A minibinder for a Butyrivibrio XRE-family regulator

The starting design was a helical minibinder of 75 residues that rested its second and third helices against the target, a transcriptional regulator with an XRE-family helix-turn-helix domain from an unclassified Butyrivibrio. Every judgement of binding here was computed from the interfaces of predicted structures, and none was measured.

Target sequence: MATKPRSNLFANRLKSIRISRKLKQSEFCESFSIFCGMDKILPVSTLSSWEIGAKRPNYETLIQLADYFGITVDFLIGRSSAENENVGSNGFLFLDDFLVEIEEKDLILYDNKPVFITYNDGQKNYGEWGIYNKRKDVFRCSEQSVRHAPFFKYYACTPDSFPQPKRIK

Starting binder sequence: GVDYEKDYSSLSPEDIKELIEEFKEIMEEHKDNPDPELLMEQLMNVIRKFLPKLARKERMKFMNLAADVYYDLLQ

The binder's Met40, Leu43, Met44, Ile47, Met63, Ala66 and Tyr70 gathered around Phe151, in a loop of the target. Its Leu51 and Arg59 lay against the target's strand residues Tyr119 and Tyr126. Along helix 3, Asn64 and Tyr71 made hydrogen bonds to the target backbone, and Asp68 formed a salt bridge with target Arg147. Each candidate was made from the best design so far, the incumbent, and compared with it.

The first candidate, Y70I, scored far below the starting design. Binder Tyr70 had rested against the target's Pro150 and Phe151, and with isoleucine no reliable placement emerged. A short, branched side chain probably could not replace a flat ring lying against two other rings.

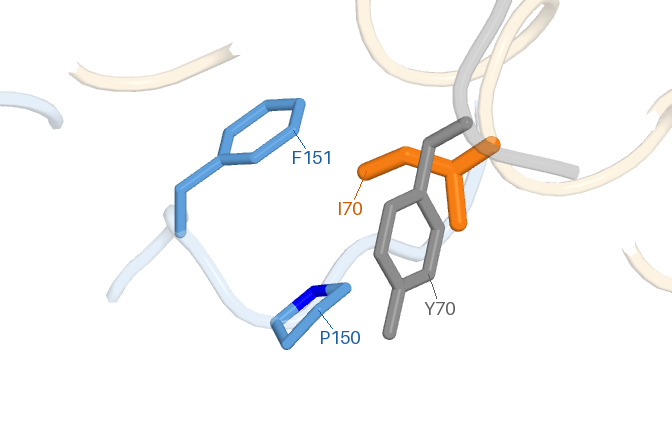
Y70I is shown with the old side chain in gray, the new one in orange, and target Pro150 and Phe151 in blue. These views use one predicted model apiece and draw its polar contacts as dashes; the text follows the consensus of the predictions, so the two can differ.

With E58Y and K61H in helix 3, computed binding went down. Binder Glu58 had only grazed target Phe35, as Lys61 had target Gln144, yet the altered binder could not be positioned with confidence. Such faint contacts did not explain the loss.

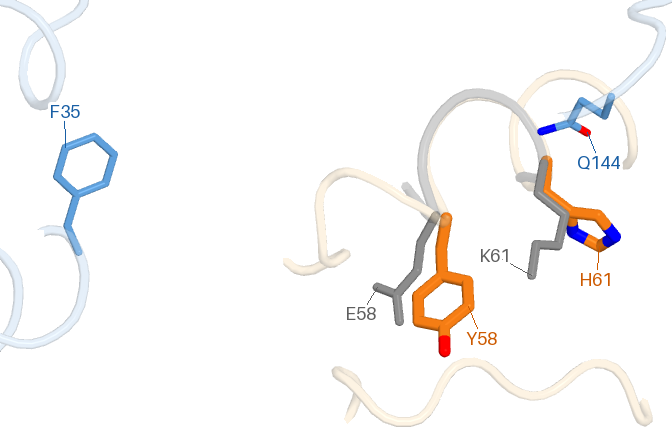
E58Y and K61H are shown with target Phe35 and Gln144.

A67S, also in helix 3, outperformed the starting design in silico and became the incumbent. The alanine had leaned on target Arg147, whereas the serine only brushed Arg147, Ala149, Phe151 and Phe152, and binder Ala66 eased away from Phe151. A small hydroxyl group may suit this partly polar spot, but no new hydrogen bond accounted for the gain.

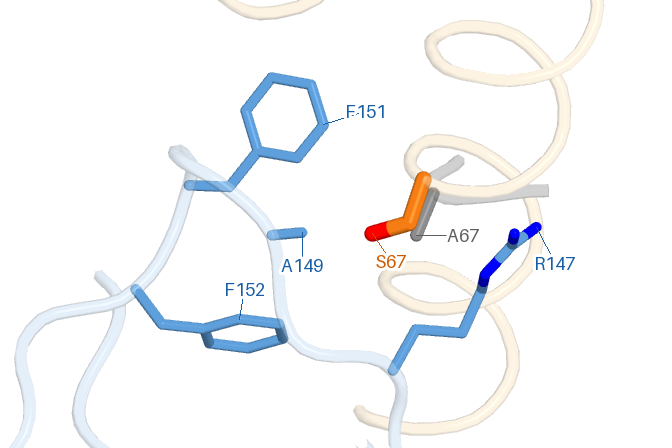
A67S is shown among target Arg147, Ala149, Phe151 and Phe152.

The K61V candidate was expected to be a weaker binder than this incumbent. Valine, like lysine, scarcely reached target Gln144. Elsewhere, binder Arg56 gained a salt bridge to target Glu128 and Ala66 returned to Phe151, so the contacts offered no clear reason for the decline. Valine's poor fit to helical backbones may have contributed.

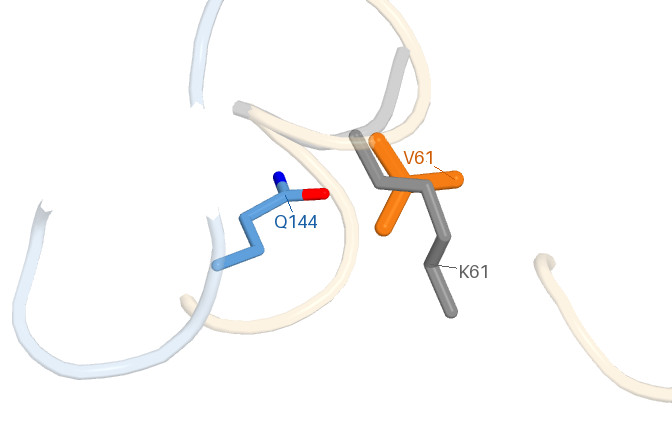
K61V is shown beside target Gln144, with the old binder laid onto the new pose.

Computed binding went up with M40K and Y71W, and both were carried forward. In helix 2, Lys40 kept methionine's contact with target Pro150 but gave up Phe151. In helix 3, Trp71 let go of target Ala149 while preserving tyrosine's contact with Arg147 and its hydrogen bond to the His148 backbone. An indole can donate such a bond and offer arginine a broader aromatic face, although neither substitution was tested alone.

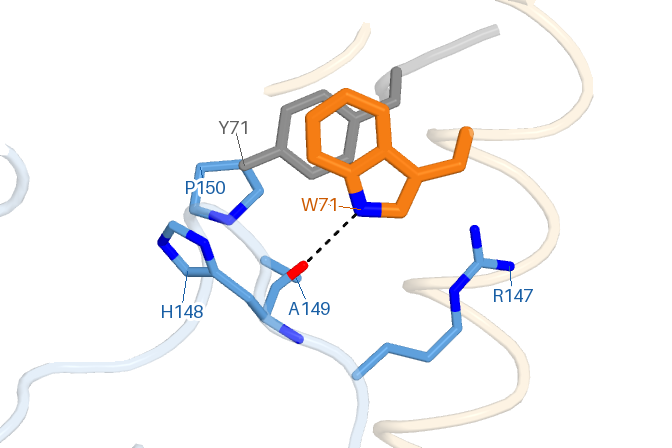
Y71W is shown with target Arg147, His148, Ala149 and Pro150.

D68M combined with Y70F underperformed the incumbent in silico by a wide margin. Met68 lost the salt bridge to target Arg147 and found no lasting partner, while Phe70 held Pro150 but not Phe151. New contacts, including a salt bridge from binder Arg59 to target Asp121, came alongside the withdrawal of Leu51 and Arg59 from target Tyr126. Either substitution could have been costly.

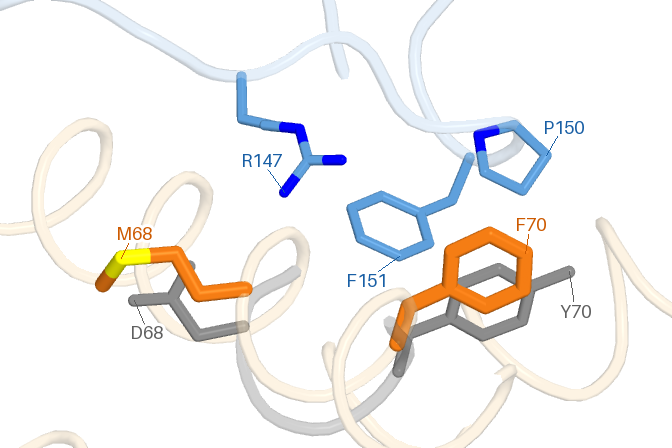
D68M and Y70F are shown with target Arg147, Pro150 and Phe151.

A candidate pairing I47F with the reversion W71Y scored far below the incumbent. In helix 2, Phe47 still met target Phe151, but binder Met44, Arg48 and Leu51 lost contact with target Phe151, Asp121 and Tyr126, respectively. Tyr71 touched target Arg147, Ala149 and Pro150 without the hydrogen bond to His148. Since tyrosine had made that bond earlier, the bulkier residue at 47 may have disturbed the fit.

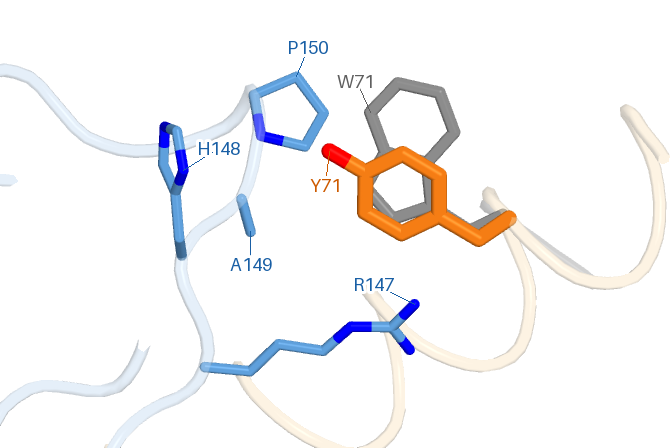
W71Y is shown with target Arg147, His148, Ala149 and Pro150, with the old binder laid onto the new pose.

D68Y on its own lowered computed binding. The new tyrosine lay against target Arg147 where aspartate had formed a salt bridge, and binder Met60 lost a contact with target Gln144. Closer packing by the binder's Ala66 and Ser67 did not compensate, which suggested that the negative charge was what mattered at position 68.

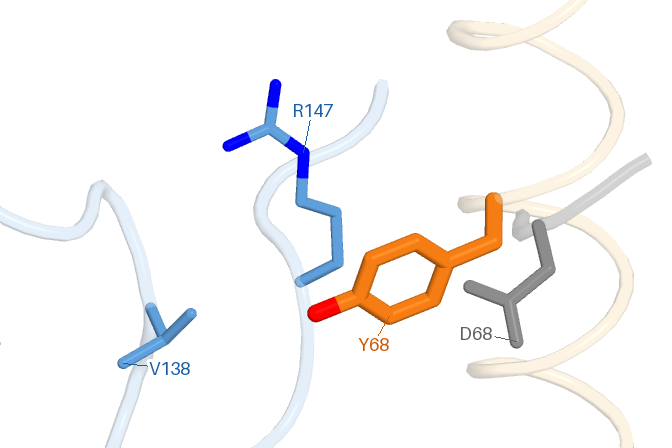
D68Y is shown with target Val138 and Arg147.

Made alone, Y70F was expected to give a much weaker binder. The ring again kept target Pro150 and lost Phe151. The binder shifted, bringing its Phe23 onto Phe151 and its Arg59 into a salt bridge with target Asp121, while Leu51 and Arg59 again left Tyr126. Removing one hydroxyl was thus enough for a large predicted loss. It may have helped orient the ring, though no hydrogen bond from it to the target was seen.

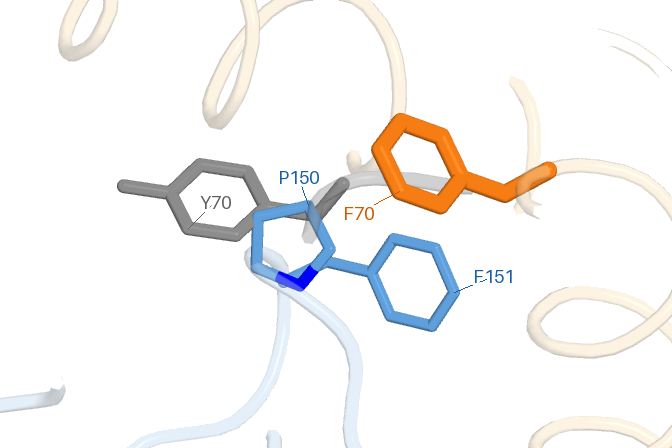
Y70F is shown with target Pro150 and Phe151, with the old binder laid onto the new pose.

With N64D and S67R, computed binding fell sharply. Binder Asn64 had hydrogen-bonded to the backbone of target Ser145 and Arg147, with Ser67 sitting lightly against the adjoining loop, and the new pair yielded no dependable complex. Aspartate lacks asparagine's side-chain hydrogen-bond donor, and arginine would bring bulk and positive charge close to Arg147. Either could have been responsible.

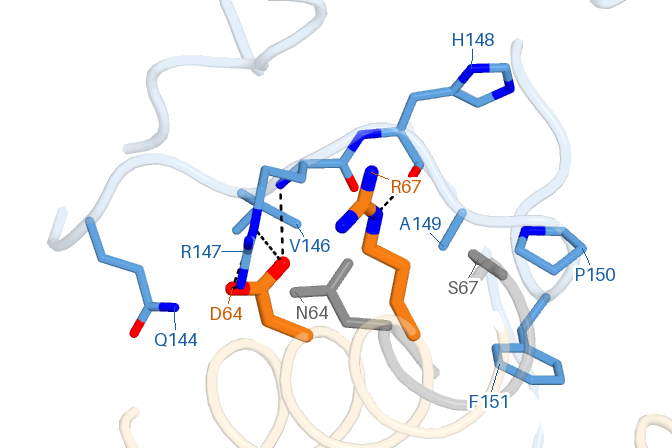
N64D and S67R are shown with target Gln144 and the stretch from Val146 to Phe151.

K40F underperformed the incumbent in silico. Phenylalanine met target Pro150 just as lysine had. Binder Phe23 reached target Phe151 and Arg48 gained a hydrogen bond to target Asn120, but Leu51 slipped off Tyr126. An aromatic ring at 40 apparently added little and may have unsettled the packing farther along helix 2.

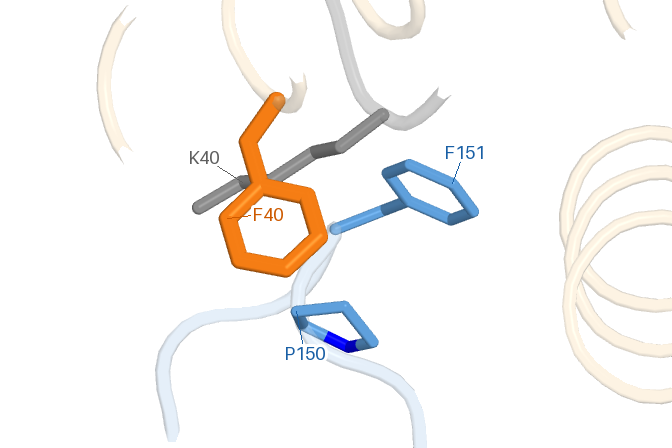
K40F is shown with target Pro150 and Phe151.

The candidate carrying M44E and A66V scored above the incumbent and replaced it. In helix 2, Glu44 maintained methionine's contact with target Phe151, presumably through its methylene groups. In helix 3, Val66 settled against the same ring, which alanine had only skimmed, while binder Met63 moved off it. A snugger fit around Phe151 was a plausible cause, but the two substitutions' effects were not separated.

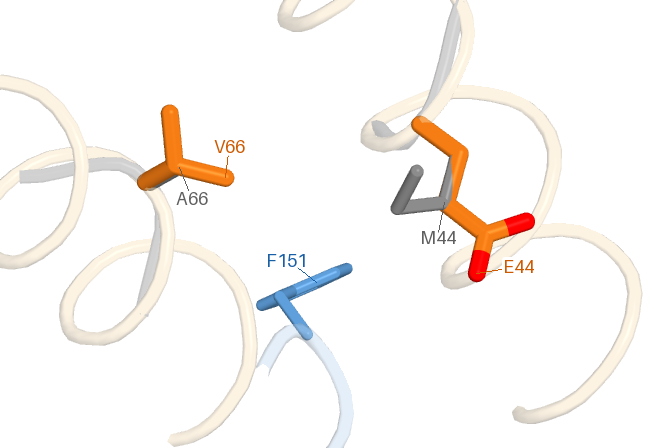
M44E and A66V are shown around target Phe151, with the old binder laid onto the new pose.

P52V in helix 2 and L54Y in the following loop sent computed binding far down. Pro52 had rested on target Asp121, whereas valine only grazed Asp121 and Ile34. Binder position 54 traded a faint contact with target Tyr68 for one with Ile34. The binder moved, and despite new hydrogen bonds to the target backbone, its Leu51 and Arg59 parted from Tyr126. The rigid proline may have helped set the turn between the helices.

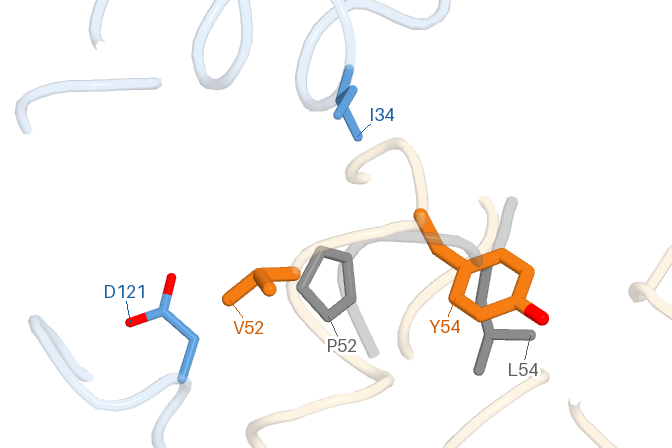
P52V and L54Y are shown with target Ile34 and Asp121, with the old binder laid onto the new pose.

L51F together with R59K was expected to make a far weaker binder. Both original residues had touched target Tyr119 and Tyr126. In a shifted pose, Phe51 kept the two tyrosines but lost Asp121, Lys59 kept only Tyr126, and binder Met60 left target Tyr119 and Glu128. The larger ring, the loss of arginine's flat guanidinium group, or both may have spoiled the fit to this aromatic surface.

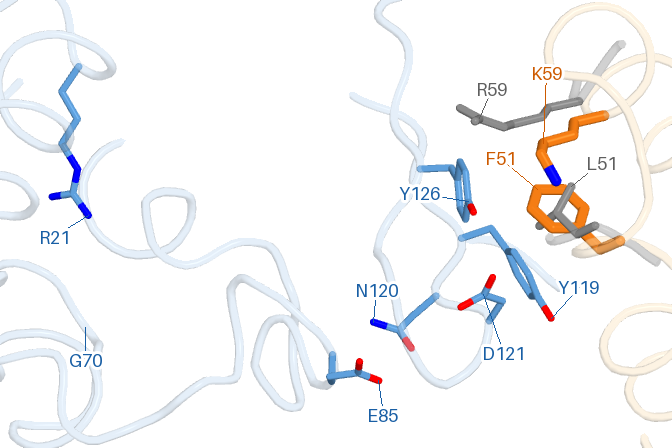
L51F and R59K are shown with target residues including Tyr119, Asn120, Asp121 and Tyr126.

E44W with L54V scored far below the incumbent. Binder Glu44 had lain against target Phe151 and Leu54 had just reached target Tyr68, but the placement of the new candidate was uncertain. Tryptophan may have overcrowded the space around Phe151, although an effect of valine on the binder's loop could not be excluded.

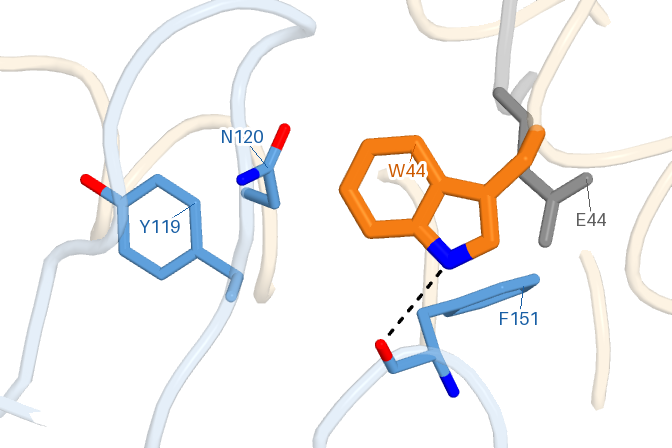
E44W is shown with target Tyr119, Asn120 and Phe151.

The best design overall carried M40K, M44E, A66V, A67S and Y71W. It scored far above the starting design, and its interface was predicted with confidence.

Final binder sequence: GVDYEKDYSSLSPEDIKELIEEFKEIMEEHKDNPDPELLKEQLENVIRKFLPKLARKERMKFMNLVSDVYWDLLQ

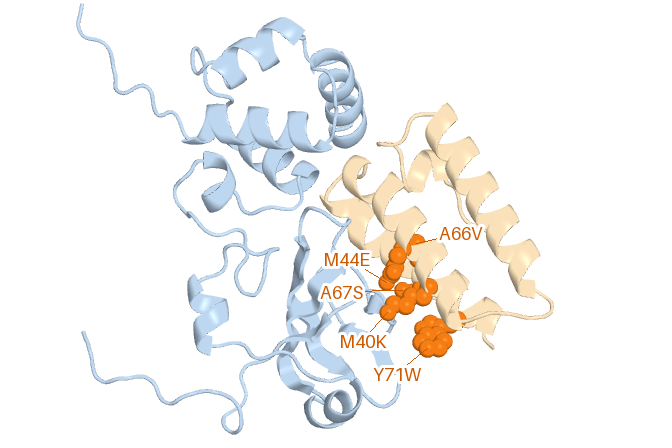
The whole final complex is shown with the target in pale blue, the binder in pale orange, and the side chains that differ from the start as orange spheres.

For this target, the predictions favored a binder that enclosed Phe151 with moderately sized aliphatic side chains, Leu43, Ile47 and Val66, joined by Glu44 and specifically a tyrosine at 70, with Lys40 beside target Pro150. Around target Arg147, they favored Asn64 for backbone hydrogen bonds, a small serine at 67, a negative charge at 68, and an aromatic residue at 71 able to hydrogen-bond to the His148 backbone. A further patch, the target's Tyr119, Asp121 and Tyr126, was best served by the binder's Leu51, Pro52, Arg59 and Met60, and every candidate in which Leu51 was seen to leave Tyr126 scored lower. The predictions argued against replacing binder Tyr70, Asp68 or Lys61 and against phenylalanine at 40. Less directly, because the substitutions came in pairs, they also discouraged large rings at 44, 47 and 51, new charges at 64 and 67, and changes to the turn between helices 2 and 3.